Scientist: The target is a cyanobacterial anti-sigma-B factor antagonist: MSALKIFNPTGWLGGQEANPPLLQETTAAINQGAKAILIDFTHVTFVDSMGVGILVRILKRAEKDGCHLYLCAMNSSARMIMDMIGVDQVFDIHPDRESVDRAVAERFS

The starting nanobody is: QVQLVESGGGLVQAGGSLRLSCAASGFTSSVSAMAWYRQAPGKEREWVAAINLSGSIIKYADSVKGRFTISRDNAKNTVYLQMNSLKPEDTAVYYCYVPDDDYYWGQGTQVTVSA

Co-folded model of the target and the binder:
């Protein structure tokens, strides 16, 4: 049974969402015993400061339960907002899905 | 109320060592990631090192790799930075950083490395 749960959000992460579905979905997977979460940003076009806040909440929730959070495929604007807020180095960010798959294999082998 | 308190800064000769501490209090649970930043006079604040909750992810800026070691004591919600082989260019105010329900910065501790 796969320990890695993969999420593929699209479009704008953050904005005016009062109820962030990504946080709800990742929290549900962690509650169900996921050992690793991947959020794949391939289809995310924009991240704002609210979106970074969502990611920090996911990170905190994952680490509390010993679940490892991977991010991949962030575009340059998303990396810039992460750096401006000062969180880019506290996440495990990979260039693509293949890099995450290698990391997962090494971590869980 | 949330507080981050850095300590351990001071004046040291080049080649010397210092150990910084940052105690986090007022959080409702153990904090997740903790990091050190520094800011030299007239320069932008720069990231130095980061550590996740379990200690399984530890990252260093290239300028400090091999000389600095980050660690944490989760029972005390405290992060440490062991700084060895200090150079004058390490002179800066060092800040503890905790991203949580908000983005918390400590007040900073001065490290001065004389030639």
């Amino acid at each position: 049974m796969s320990a890695l749960k993969i999420f593929n959000p699209t479009g704008w992460l953050g904005g005016q969402e009062a109820n962030p579905p990504l946080l709800q979905e990742t929290t549900a997977a962690i509650n169900q015993g996921a050992k690793a979460i991947l959020i794949d940003f391939t289809h995310v076009t924009f991240v704002d400061s609210m979106g970074v806040g969502i990611l920090v909440r996911i990170l905190k929730r994952a680490e509390k339960d010993g679940c490892h959070l991977y991010l991949c495929a962030m575009n340059s604007s998303a990396r810039m907002i992460m750096d401006m807020i000062g969180v880019d180095q506290v996440f495990d960010i990979h260039p693509d899905r293949e890099s995450v798959d290698r990391a997962v294999a090494e971590r869980f082998s | 109320q949330v507080q981050l308190v850095e300590s351990g800064g001071g004046l040291v000769q080049a080649g010397g060592s210092l150990r910084l501490s940052c105690a986090a209090s007022g959080f409702t649970s153990s904090v997740s990631a903790m990091a050190w930043y520094r800011q030299a006079p007239g320069k932008e604040r720069e990231w130095v090192a980061a550590i996740n909750l379990s200690g399984s992810i530890i990252k260093y800026a290239d300028s400090v790799k091999g000389r600095f070691t980050i660690s944490r004591d989760n029972a005390k919600n405290t992060v440490y930075l062991q700084m060895n082989s200090l150079k004058p260019e390490d002179t800066a105010v060092y800040y503890c950083y905790v991203p949580d329900d908000d983005y918390y910065w400590g007040q900073g501790t001065q490290v001065t490395v004389s030639a």

Where do they meet?

Colleague: Mainly along the target's helices, where hydrophobic V56, L59, I85, V87 and V90 lie beside charged K60 and E63. Numbering is sequential along each chain, not an antibody scheme. All structures and outcomes here are computed, not measured.

Scientist: Binder S32, in CDR1, touches target K60 and hydrogen-bonds to E63. What's the likely effect of S to A at position 32?

Colleague: Likely no real change, so the parent stays. Alanine rests against target L59, K60 and E63, perhaps offsetting the lost hydrogen bond.

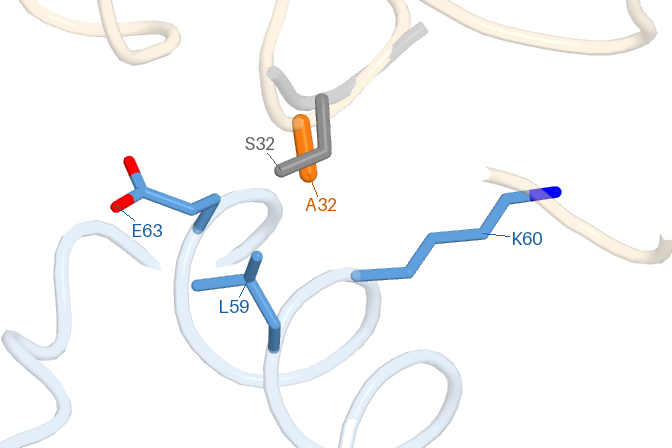
S to A at position 32 near target L59, K60 and E63, with the old side chain gray, the new orange and target residues blue. Throughout, dashed lines are the polar contacts of just the one model drawn; the text goes by what most predictions agree on, which may be fewer bonds.

Scientist: Binder N52, in CDR2, hydrogen-bonds to target E63. Is the variant with N to T at position 52 tighter or looser?

Colleague: Predicted tighter, and it becomes the parent. Threonine keeps that bond and adds packing, while binder L53 and S54 gain bonds to E63 and binder S32 loses its own. The branched side chain may organize CDR2 around the carboxylate.

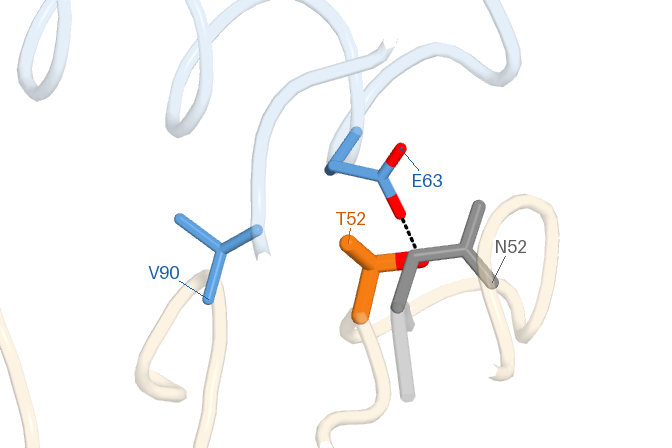
N to T at position 52, with target E63 and V90.

Scientist: Binder G55 grazes target E63, and D100 in CDR3 forms a salt bridge with target K60. What happens with G to A at position 55 plus D to L at position 100?

Colleague: Predicted binding decreases sharply. Leucine reaches target V56, L59, V87 and V90, but K60 loses the bridge and a bond from binder S29. That may outweigh the packing, though neither substitution is isolated.

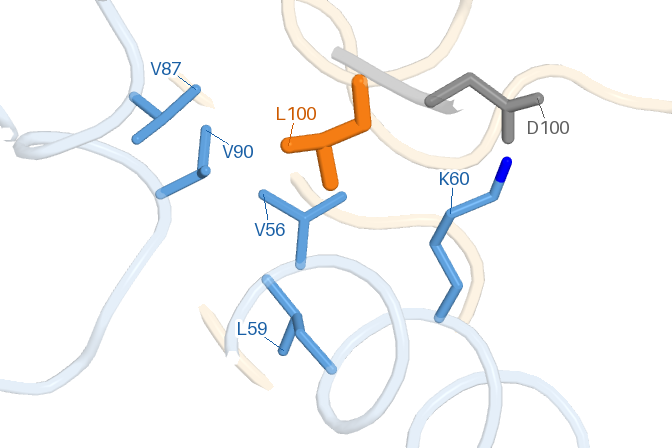
D to L at position 100, with target V56, L59, K60, V87 and V90.

Scientist: Binder T52 and S56 both hydrogen-bond to target E63. Does binding drop after T to N at position 52 and S to T at position 56?

Colleague: Yes, it is predicted to drop. Binder positions 54 and 56 lose their bonds to E63. Undoing the earlier gain at 52 probably contributes.

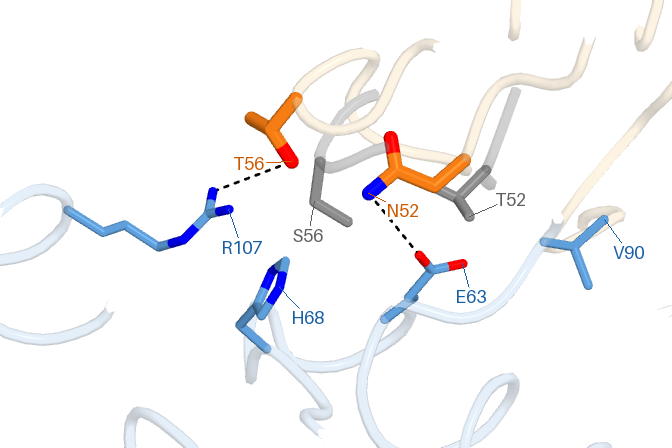
T to N at position 52 and S to T at position 56, with target E63 and R107.

Scientist: Binder L53 contacts target E63, and binder I57 lies against target F91 and D92. What should L to R at position 53 with I to D at position 57 do?

Colleague: Likely a large loss, with no reliable placement of the binder. Aspartate might repel target D92, but that is conjecture.

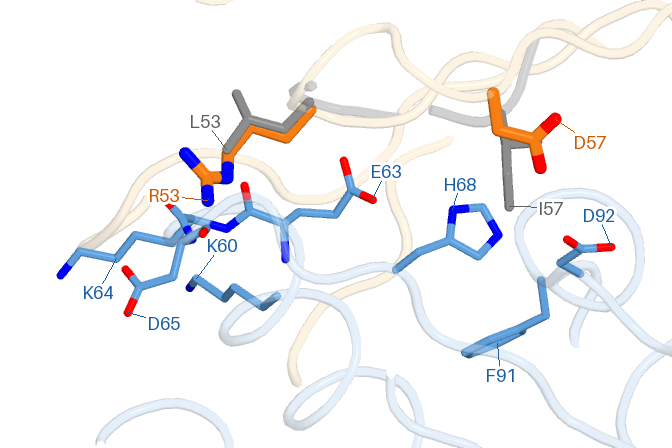
L to R at position 53 and I to D at position 57, overlaid on the parent's pose near target E63, F91 and D92.

Scientist: Binder S30 skims target K60, while binder S32 meets target L59 and K60. Tighter or looser with S to G at position 30 and S to D at position 32?

Colleague: Predicted far looser. No dependable complex emerges, so contacts cannot explain why.

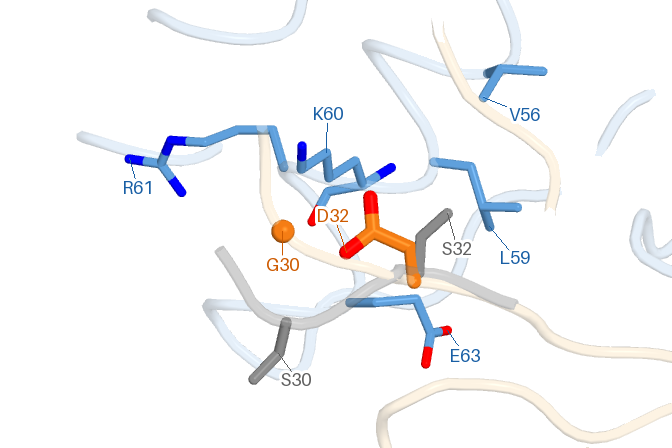
S to G at position 30 and S to D at position 32, overlaid on the parent's pose near target L59, K60 and E63.

Scientist: Binder D101 has no consistent target contact. What happens with D to W at position 101?

Colleague: Predicted binding decreases. Tryptophan reaches target R57, and binder L53 meets target K64, so the added contacts don't explain the loss.

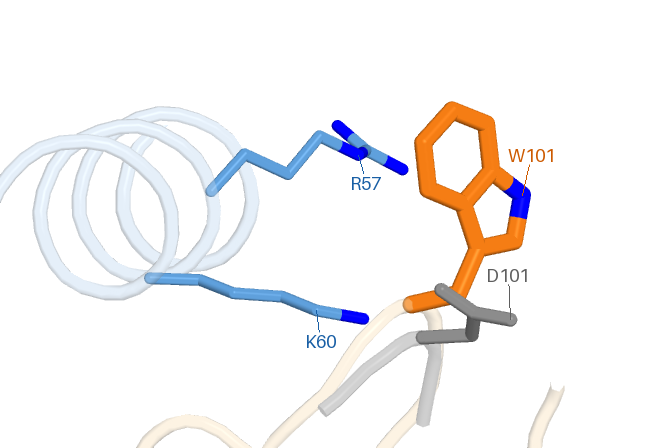
D to W at position 101, with target R57 and K60.

Scientist: Binder S56 hydrogen-bonds to target E63. Does S to R at position 56 lower binding?

Colleague: Yes, in the prediction. Arginine instead bonds to target G66's backbone and touches H68. Leaving E63 and approaching the target's positive R107 probably both hurt.

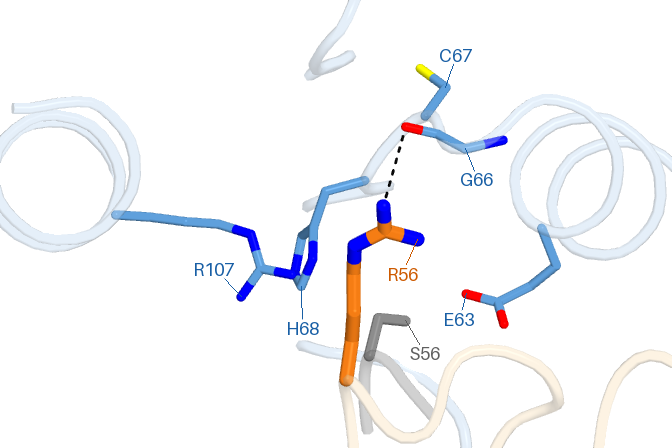
S to R at position 56, with target E63, G66, H68 and R107.

Scientist: Binder L53 contacts target E63; binder Y103 touches target I85 and bonds to G53's backbone. What's the likely effect of L to S at position 53 with Y to L at position 103?

Colleague: Likely a large loss. Serine bonds to E63, and leucine keeps I85 but loses G53. Removing the aromatic ring or the packing at binder position 53 could be responsible.

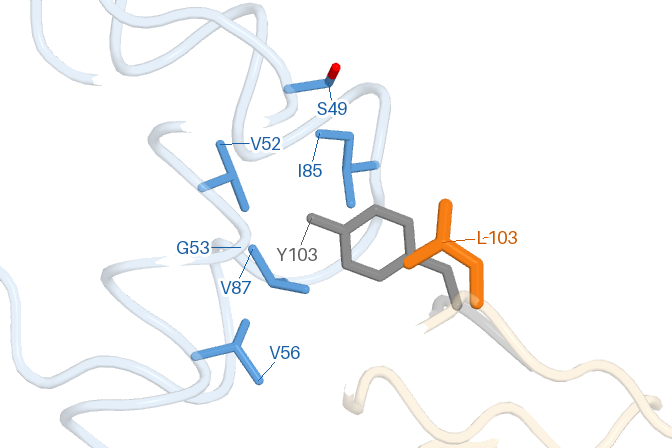
Y to L at position 103, with target G53 and I85.

Scientist: Binder A33 sits against target V90. Is A to I at position 33 tighter or looser than the parent?

Colleague: Much looser, as modelled. Isoleucine touches target L59 as well as V90, but the space may only suit something small.

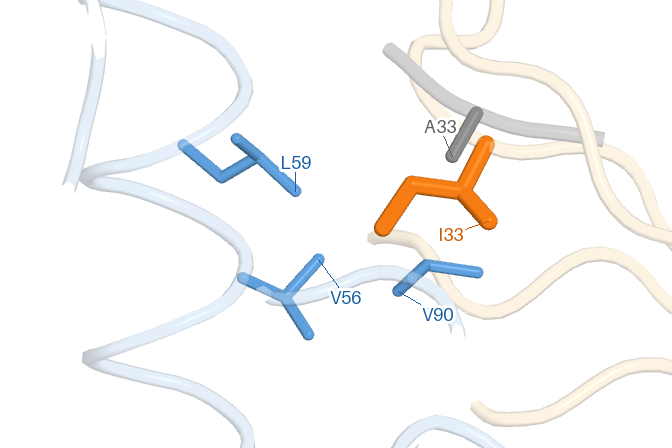
A to I at position 33, with target L59 and V90.

Scientist: Binder S54 bonds to target E63 through both backbone and side chain. What happens with S to L at position 54?

Colleague: Computed binding decreases. Leucine keeps the backbone bond and leans on E63, while binder T52 loses its packing there. Greasy bulk probably suits this charged spot poorly.

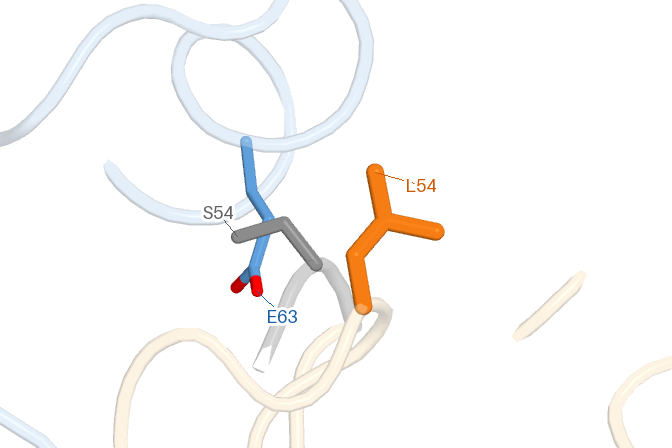
S to L at position 54, with target E63.

Scientist: Binder D100 pairs with target K60, and binder Y103 contacts target G53 and I85. Does binding fall after D to Y at position 100 and Y to I at position 103?

Colleague: Yes, predicted binding falls steeply, leaving no trustworthy pose. Losing the charge, the ring at 103, or both might explain it.

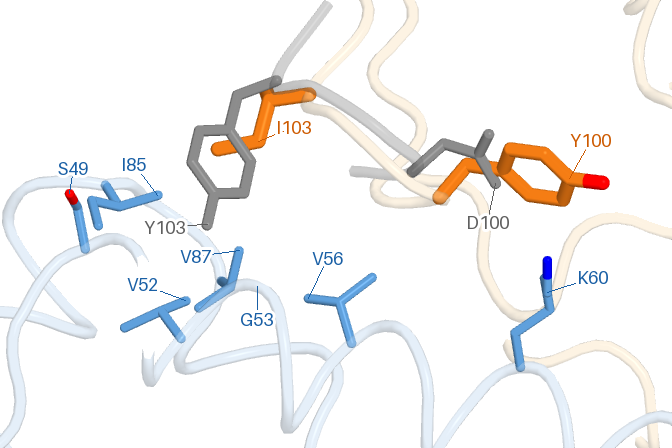
D to Y at position 100 and Y to I at position 103, overlaid on the parent's pose near target G53, K60 and I85.

Scientist: Binder S32 touches target L59 and K60, and binder Y103 meets target G53 and I85. What should S to A at position 32 with Y to F at position 103 do?

Colleague: Likely a gain, and both carry forward. Alanine keeps serine's contacts; phenylalanine gives up the G53 bond and nestles against target V52 and I85. Alanine alone was neutral earlier, so the more hydrophobic ring is the likelier cause.

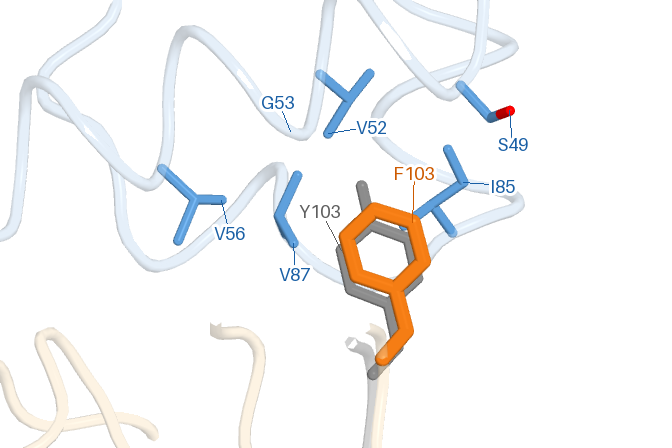
Y to F at position 103, with target V52, G53 and I85.

Scientist: Binder F103 now touches target V52 and I85. Tighter or looser with F to D at position 103?

Colleague: Predicted far looser, without a credible bound arrangement. A carboxylate is probably costly against this nonpolar patch.

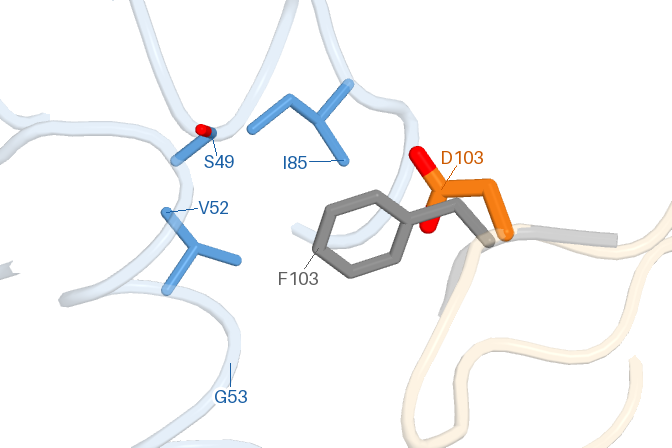
F to D at position 103, with target V52 and I85.

Scientist: Binder S54 still bonds to target E63 through backbone and hydroxyl. What happens with S to G at position 54?

Colleague: Predicted binding increases, making this the parent. Glycine keeps the backbone bond, and the backbones of binder G55 and S56 join in as L53's lets go. Glycine's flexibility may help the loop cup the carboxylate.

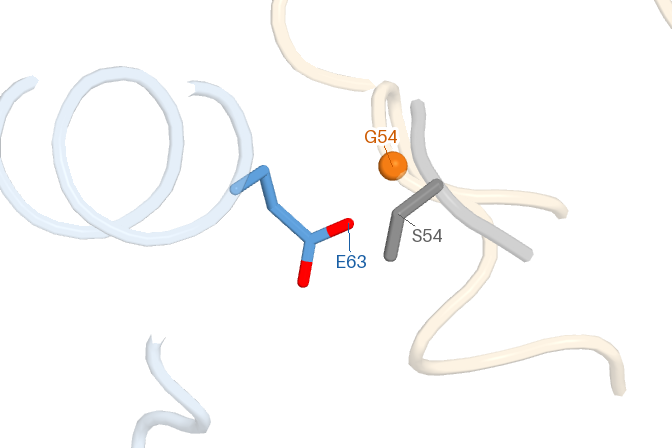
S to G at position 54, with target E63.

Scientist: Binder G55's backbone bonds to target E63, and binder P99 touches target V87. Does binding go down after G to R at position 55 and P to I at position 99?

Colleague: No, it is predicted to rise, and both are kept. Arginine preserves the backbone bond, while isoleucine spans target V56, V87 and V90. Fuller hydrophobic coverage is plausible, but either substitution could be responsible.

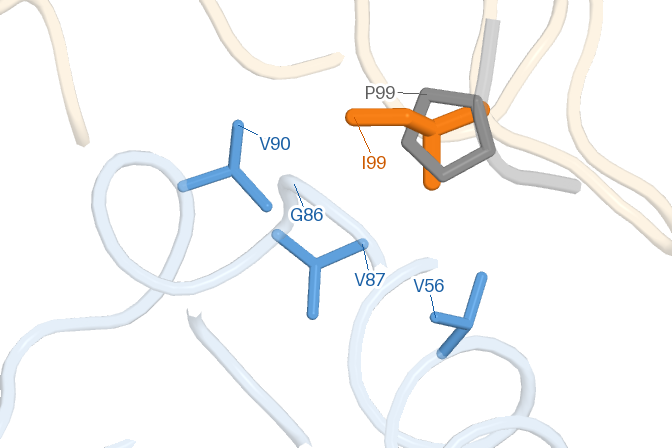
P to I at position 99, with target V56, V87 and V90.

Scientist: Binder T52 now touches target L59 and V90 and bonds to E63. What's the likely effect of T to N at position 52?

Colleague: Likely a loss. Asparagine bonds to V90's backbone instead and leaves L59, while binder S56 and I57 lose contacts with target H68. Threonine again seems to position the loop.

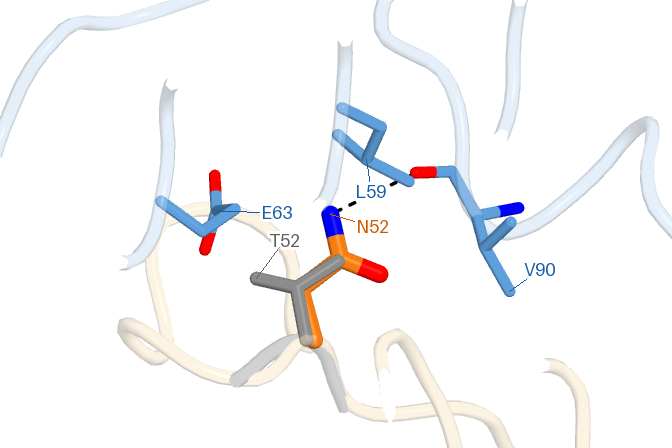
T to N at position 52, with target L59, E63 and V90.

Scientist: Binder A32 touches target K60; binder I57 contacts target H68, V90, F91 and D92. Tighter or looser with A to I at position 32 and I to M at position 57?

Colleague: Predicted much looser. Isoleucine adds target V56 and L59, but methionine retains only D92, and binder K59 loses its bond to target F91's backbone. Crowding at 32 or poorer fit at 57 could contribute.

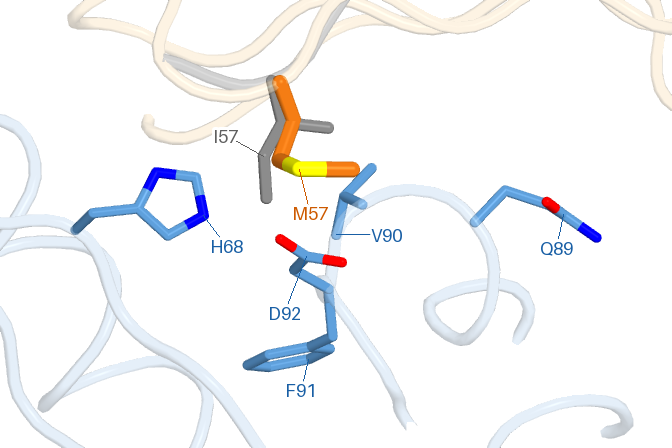
I to M at position 57, with target H68, V90, F91 and D92.

Scientist: Which design comes out best?

Colleague: The one carrying A32, T52, G54, R55, I99 and F103, predicted to bind far better than the start, with a confidently modelled interface: QVQLVESGGGLVQAGGSLRLSCAASGFTSSVAAMAWYRQAPGKEREWVAAITLGRSIIKYADSVKGRFTISRDNAKNTVYLQMNSLKPEDTAVYYCYVIDDDFYWGQGTQVTVSA

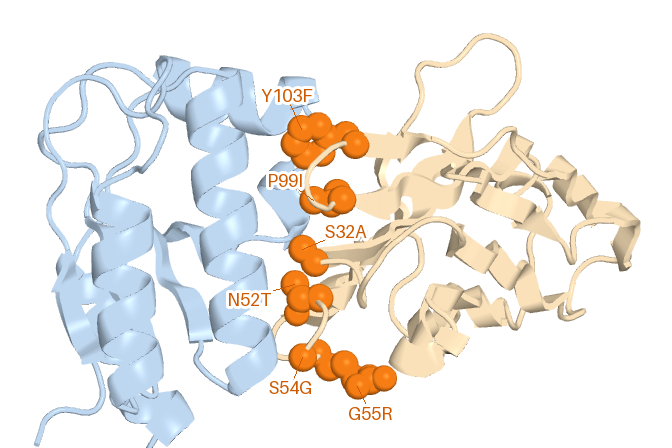
The final complex, target pale blue and binder pale orange, with side chains that differ from the start as orange spheres.

Scientist: So what does this target want from a binder?

Colleague: The predictions favor a CDR2 that surrounds target E63 with hydrogen bonds, using threonine at 52, glycine at 54, serine at 56 and the loop's backbone. They favor designs with hydrophobic I99 and aromatic F103 over target V56, I85, V87 and V90, acidic D100 facing target K60, and binder I57 against the target's H68 and D92. Binder Y37, K59 and Y97 add bonds to the target's backbone.

They disfavor bulk at binder positions 33 and 54, asparagine at 52, arginine at 56, tryptophan at 101 and aspartate at 103. Be wary of adding packing at the expense of the polar contacts around target K60 and E63.